Shaping a minibinder against an ABC transporter

We start with an 83-residue minibinder that lays its first and third helices against the target, an ABC transporter. Every complex here is a model, and every binding outcome is predicted rather than measured.

The target sequence: MSTEPSADATNESETNGTRTNESEPDRSTTAEREGETTSDAYGPDDGLLVLQNVTKRFGGLTAVDDLSFAVEEGEILGFIGPNGAGKSTTFNCVTGVYPPTAGTVHYDGEDVTGTAAHGMVKRGLARTFQSFRPLEDRSVIDNVALALTPDKLFSLSGFRGGLRERARAICKRVGLGDRMELSPSELPHAGLLRLELARALATDPDLLLIDEPFAGLSGGEVEDVSGLLTDLRDEGLTLVVVDHNMRGLLSLIDRAIVIRFGSKLASGTPEEIRANEEVQKAYLGGGL

The starting binder: DEEEFLQNELEKLADMYLDIVDDDDEELTKEFIRRAKKLRKRLLDILDDFDPEDDEELYVFYYDMYTLIERIYEDFIEEEEEE

Co-folded model of the target and the binder:
């Protein structure tokens, strides 16, 4: 704490430039303001992904409002809220579609605030695609190959088959091994989700953001996809999953962040979220 | 319209990329680089002029296209930037 820092505007080269304060040491009457309400003080190293006071405004609309949370390595974090609560906007800020209006984003300890999507993919952050559809006149395996990072393929004349061989392994990992030569339009709905996961995995991510994996799935399909996601996490992948199917999501995740109107409403384990009266009111009333 | 034209061009470039990876074709590679550069520049110009407040869904559509072309184009320039 420490105000003192009032100290400062001095460009005094003779005395030790920036040091000390006055006073002030660090002391701070600011301690009591911070005890005012927040327990969300996050530092850059508090997780693989850390958001600190992130706000995104579109004109007069505040879509995300002072949002802070961390994602720990190796967990499945659920990001829960009704439509319009700020989920997609948060993902867009994190993945570099557009910068936040205020606040910071740290990834693996590095300040990546405002880093474009290409730069985030290079750092190991992937997201399932929302708008770009697979190439329907190319096979499933070809669609996965487009997302792969080449190793030395183009540097060596005559080298062949490397991207497709790597793509085959990923297709098998997501359960598409028997369907690699089909077109995407020949896949059932759950198969299209697996293809989206395969394309995201092709970038070799450390963190994968998944948007509504349970949408349109039967209960048995939800279990199958949940098993796949759990296997991926057990292999070392960190996951953030957005879905409004609370029952399915709470059965999958290690921890949740619940948002409403762009702000964090609650966080905790699935058991804590199920017991949270504010969350129950928000979901029982359909966002009353 | 421009959305359809750009999507078709991206699909053609993706097909060329996959063919180049399999069959080291110098002439096809040269054509790919020229067209990829042009498409990449056009998408950047669109995104620079586009306010996501006007139509976020369309903005993300162009941005996803840009991300894909940047990804496959990078394979042809990354070795030159590595010093």
């Amino acid at each position: 704490m420490s105000t003192e820092p009032s100290a400062d505007a001095t460009n005094e080269s003779e005395t030790n430039g920036t040091r000390t304060n006055e006073s002030e040491p660090d002391r701070s009457t600011t301690a009591e303001r911070e005890g005012e309400t927040t327990s969300d003080a996050y530092g850059p190293d508090d997780g693989l992904l850390v958001l600190q006071n992130v706000t995104k405004r579109f004109g007069g609309l505040t879509a995300v409002d002072d949002l802070s949370f961390a994602v720990e390595e190796g967990e499945i974090l659920g990001f829960i809220g009704p439509n319009g609560a700020g989920k997609s906007t948060t993902f867009n800020c994190v993945t570099g579609v557009y910068p936040p209006t205020a606040g910071t984003v740290h990834y693996d300890g590095e300040d990546v605030t405002g880093t474009a999507a290409h730069g985030m993919v290079k750092r190991g952050l992937a997201r399932t695609f929302q708008s770009f559809r697979p190439l329907e006149d190319r096979s499933v395996i070809d669609n996965v190959a487009l997302a792969l990072t080449p190793d030395k393929l183009f540097s060596l004349s005559g080298f062949r088959g490397g991207l497709r061989e790597r793509a085959r392994a990923i297709c098998k990992r997501v359960g598409l091994g028997d369907r690699m030569e089909l077109s995407p339009s020949e896949l059932p709905h759950a198969g299209l989700l697996r293809l989206e996961l395969a394309r995201a995995l092709a970038t070799d991510p450390d963190l994968l953001l998944i948007d509504e994996p349970f949408a349109g799935l039967s209960g048995g399909e939800v279990e199958d996809v949940s098993g796949l996601l759990t296997d991926l996490r057990d292999e070392g992948l960190t996951l953030v999953v957005v879905d409004h199917n609370m029952r399915g999501l709470l059965s999958l995740i290690d921890r949740a962040i619940v948002i409403r109107f762009g702000s964090k409403l609650a966080s905790g384990t699935p058991e804590e979220i199920r017991a949270n009266e504010e969350v129950q009111k928000a979901y029982l009333g359909g966002g009353l | 319209d421009e959305e359809e034209f750009l999507q078709n061009e991206l699909e053609k470039l993706a097909d060329m990329y996959l063919d180049i990876v399999d069959d080291d074709d110098e002439e096809l590679t040269k054509e790919f680089i020229r067209r990829a550069k042009k498409l990449r520049k056009r998408l950047l110009d669109i995104l620079d002029d586009f306010d996501p407040e006007d139509d976020e869904e369309l903005y993300v559509f162009y941005y996803d296209m840009y991300t894909l072309i940047e990804r496959i184009y990078e394979d042809f320039i990354e070795e030159e930037e590595e010093e």

Helix 1 covers the target's hydrophobic F132, L135 and L146 and forms salt bridges with its R138. Helix 3 runs from target V97 and Y98 past H118 and K122 to P150. Each candidate alters the current lead, our best binder so far.

We begin with L18W/R71A. In helix 1, L18 lies against target R138, D142, A145 and L146, while R71 in helix 3 skims target residues 146 to 150. The calculation disfavors the pair. No reliable placement emerges, so crowding by tryptophan is only a guess.

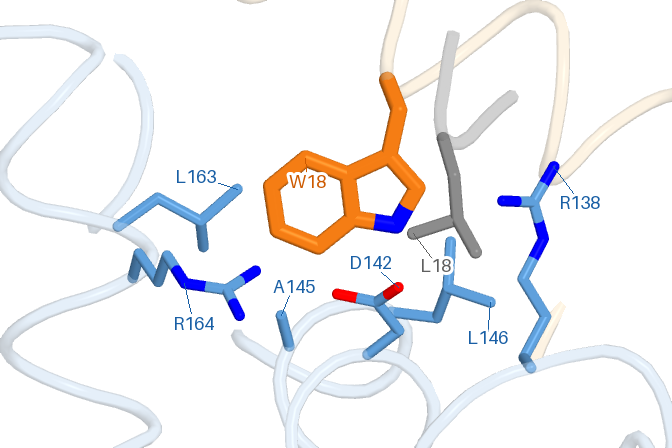
L18W near target R138, D142 and L146, with the old side chain gray, the new one orange and target residues blue. Dashes in these pictures mark polar contacts in a single prediction; the discussion ignores those that don't recur across predictions.

Next comes V60W/E70D in helix 3, where V60 grazes target N92, V97 and S131, and E70 leans on target H118. Predicted binding is about unchanged. Tryptophan reaches target V97, R127 and F129, but the binder shifts and its D19 loses a salt bridge to target R138, so gains may cancel losses.

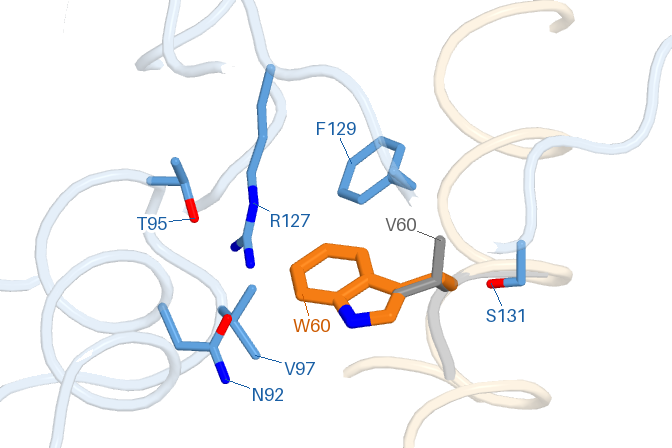
V60W near target V97, R127 and F129, with the old binder laid onto the new pose.

Q7T/L10I changes two helix 1 residues beside target F132, which Q7 brushes and L10 rests against. The calculation is indifferent, and the starting design stays. Neither replacement holds a steady contact, suggesting that the old ones contribute little here.

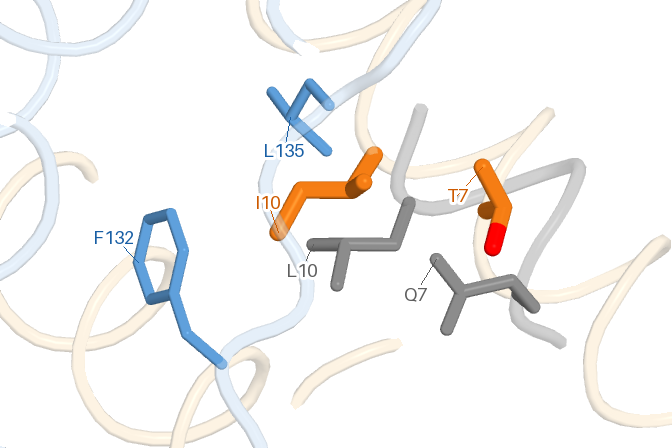
Q7T/L10I beside target F132 and L135.

Now take Y63V/D64S in helix 3. Y63 lies on target V97 and hydrogen-bonds to the target backbone at G96 and A117, as D64 does at S131. This candidate is predicted to strengthen binding and becomes the current lead. Those hydrogen bonds disappear, though valine still meets target V97 and serine S131. Smaller side chains may fit better, or removing a partly buried charge may help; we cannot separate the swaps.

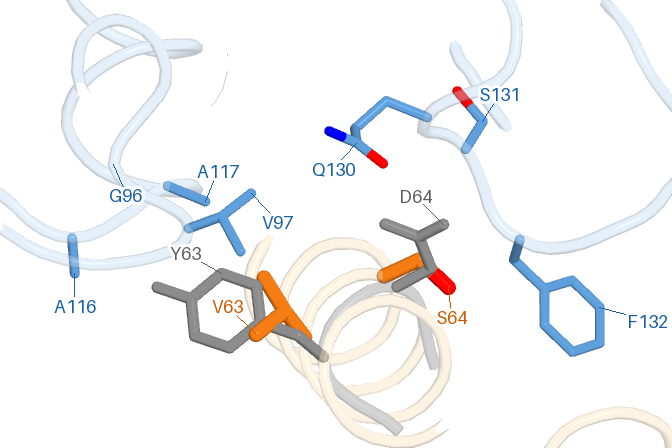
Y63V/D64S among target V97, A117 and S131.

In Q7M/D75A, the outgoing glutamine now rests on target F132, and D75 in helix 3 meets target P150 and K152. Predicted stability holds level, so we keep neither swap. Methionine adds target R133 while alanine gives up K152, perhaps an even trade.

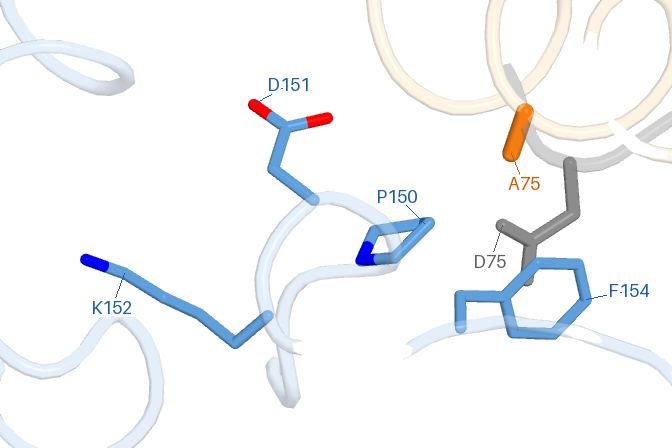
D75A near target P150 and K152.

E11L/E74R replaces a helix 1 glutamate touching target L135 and a helix 3 glutamate salt-bridged to target K122. Together they are predicted to destabilize the complex. Leucine adds contact with target F132, but arginine puts a positive charge beside K122. Turning attraction into repulsion is the likelier cause.

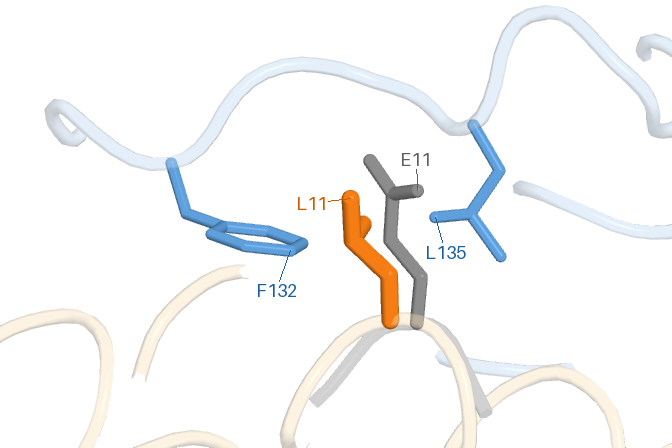
E11L beside target F132 and L135.

Consider Q7M/E11K, at residues touching target F132 and L135 respectively. The calculation shows no real preference, and the current lead stands. Methionine and lysine keep the same partners, which may be why.

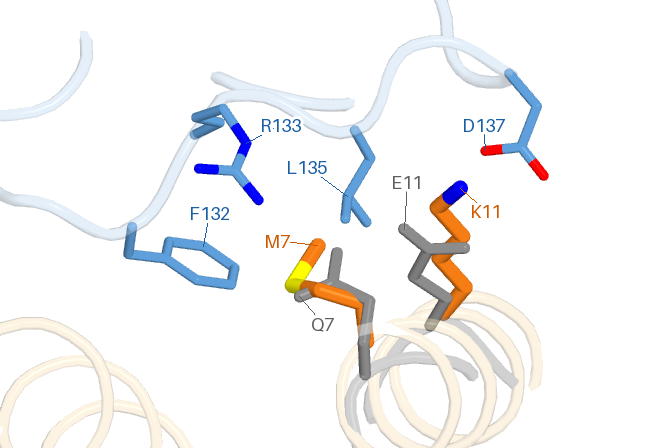
Q7M/E11K near target F132, R133, L135 and D137.

Q7T/E11K replaces the same two neighbors of target F132 and L135. It is predicted to boost binding, and we carry both swaps forward. Lysine keeps L135, threonine only brushes F132 and R133, and binder F61 and R71 gain contacts with target F132 and T149 respectively. Only position 7 differs from the previous candidate, so alongside K11 the calculation prefers threonine to methionine, possibly because a short side chain lets the helices settle.

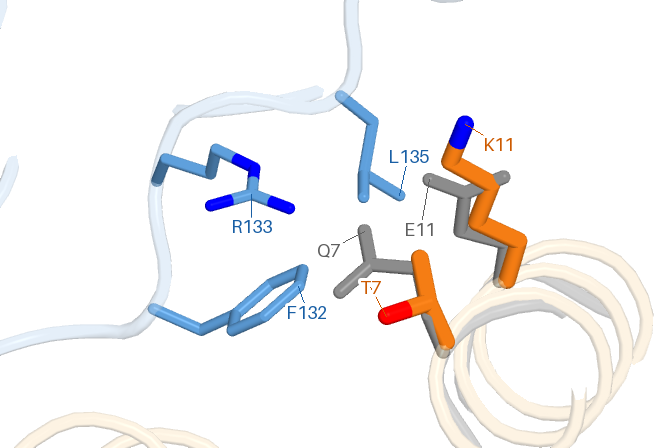
Q7T/E11K near target F132, R133 and L135.

T7Q/Y17F undoes that threonine at the edge of target F132 and removes the hydroxyl from Y17, which sits in helix 1 against target L146. The prediction is weaker binding. Phenylalanine keeps L146 and adds target F159, but glutamine finds no steady partner, and binder F61 and M65 lose F132. Uncovering that ring may be the cost.

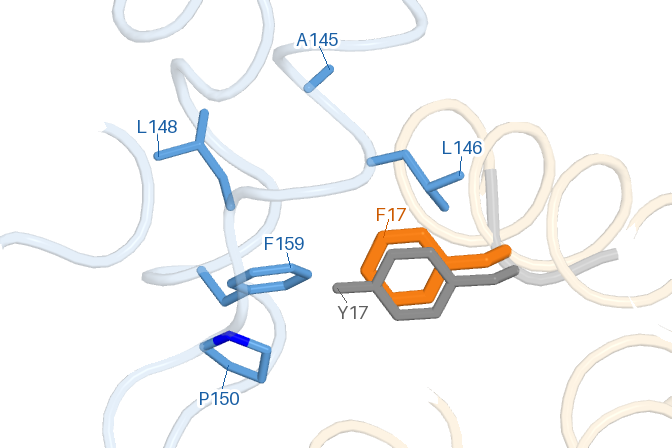
Y17F near target L146 and F159.

With L18F/V60W, we replace a leucine set against target R138, D142 and L146 and a valine just reaching target V97. The calculation strongly disfavors this candidate. Both rings find contacts, but the binder moves, losing hydrogen bonds from its E53 and E56 to target G59 and Y98. The added bulk probably pushes it out of register.

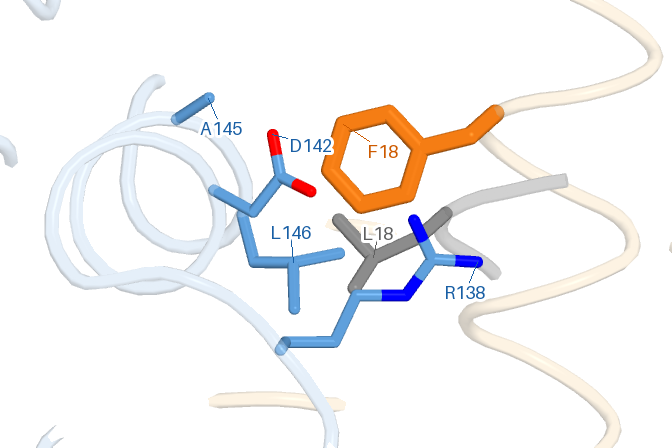
L18F among target R138, D142, A145 and L146.

D22S/F61L involves D22 in helix 1, in glancing contact with target R164, and F61 in helix 3, against target F132. The pair is predicted to stabilize the complex and becomes the current lead. Serine has no lasting partner, leucine keeps F132, and binder K11 and A14 gain target F132 and L135 respectively. Closer hydrophobic packing may outweigh the hydrogen bonds that binder R71 loses.

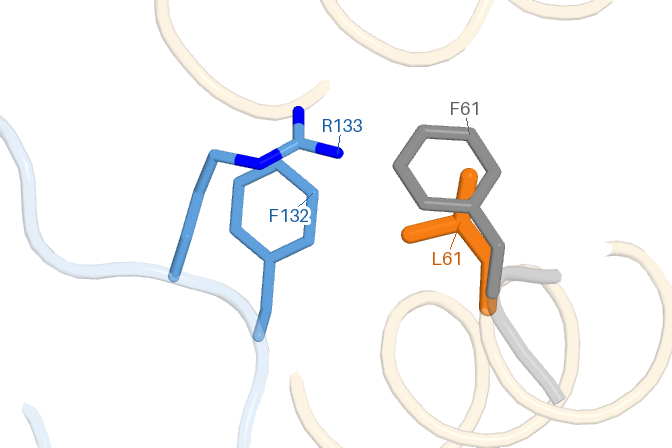
F61L beside target F132 and R133.

Then we have L18E/E56D. L18 nestles between target R138 and L146, and E56 in helix 3 hydrogen-bonds to target Y98. Binding is predicted to diminish sharply. The model cannot place this binder with confidence, so we can only suspect that a charge suits L146 poorly, or that aspartate falls short of Y98.

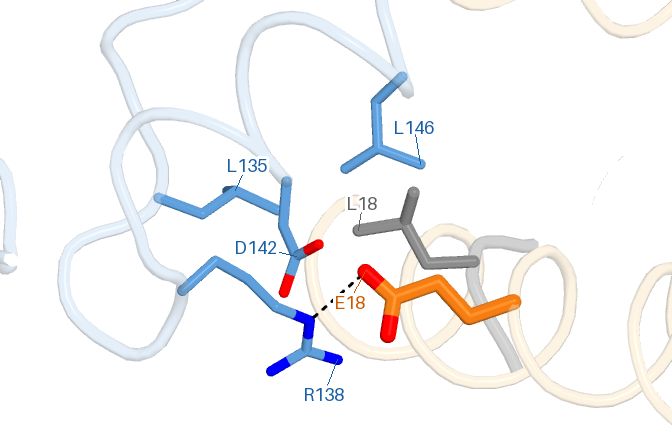
L18E among target L135, R138, D142 and L146.

L18I/S64D alters that same leucine, along with the serine now touching target F132. The calculation disfavors it. Isoleucine keeps leucine's partners and aspartate hydrogen-bonds to target S131, yet the binder shifts, and its T7, L61 and M65 all leave F132. The polar gains apparently fail to repay the lost packing.

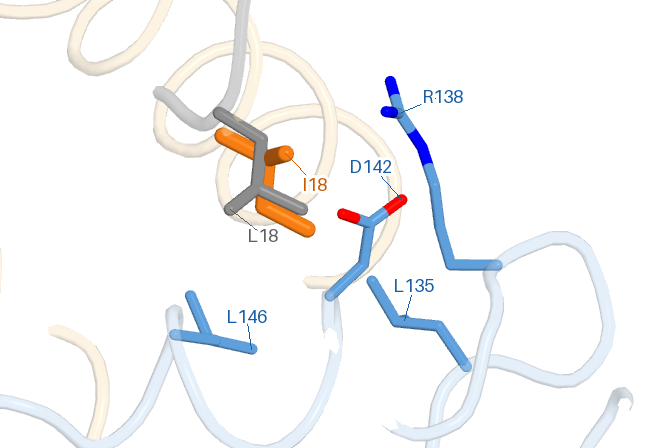
L18I among target L135, R138, D142 and L146.

E53Q/V60W changes a loop glutamate lying against target F58 and the valine at the fringe of target V97. These swaps are predicted to weaken binding. Glutamine retains F58, and tryptophan meets target T95, V97, A117 and Q130, but binder P52 and E56 lose target Y98. Again the large ring seems to displace the binder.

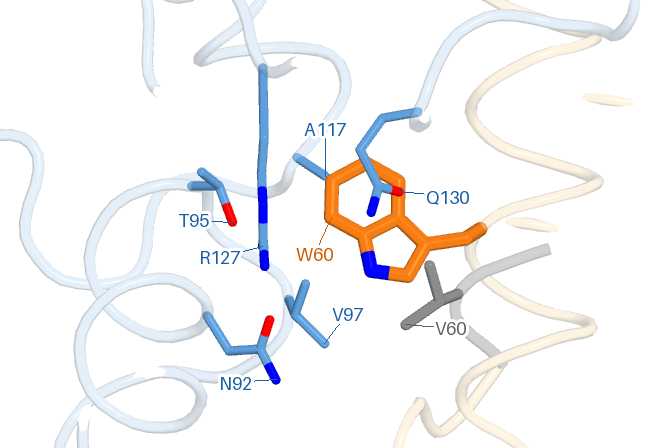
V60W among target T95, V97, A117 and Q130.

The best design carries Q7T/E11K/D22S/F61L/Y63V/D64S, and the calculation favors it over the start by a wide margin.

Its sequence: DEEEFLTNELKKLADMYLDIVSDDDEELTKEFIRRAKKLRKRLLDILDDFDPEDDEELYVLYVSMYTLIERIYEDFIEEEEEE

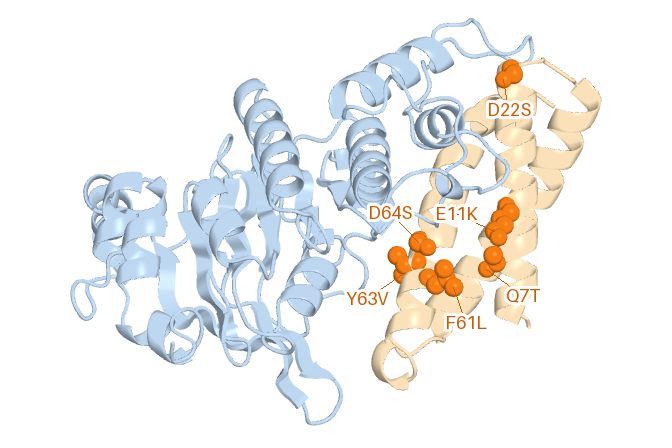
The final complex, with the target pale blue, the binder pale orange and side chains that differ from the start as orange spheres.

So what does this target want? The predictions favor close cover of its F132, L135 and L146, supplied mainly by the binder's nonpolar L10, A14, L18, L61, M65 and L68, with help from K11 and Y17. They favor compact side chains at binder positions 7, 63 and 64, although those swaps arrive in pairs. Around this core, the preferred design keeps acids: D15 and D19 for target R138, E74 for target K122, and E56 for target Y98.

The predictions argue for keeping leucine at binder position 18, since every candidate replacing it is disfavored, though always with a second swap. They also caution against a positive charge at 74, and against tryptophan at 60, which always comes with a shifted binder and no predicted gain. Above all, they tend to disfavor new contacts bought by pulling helix 3 away from target F132 or Y98.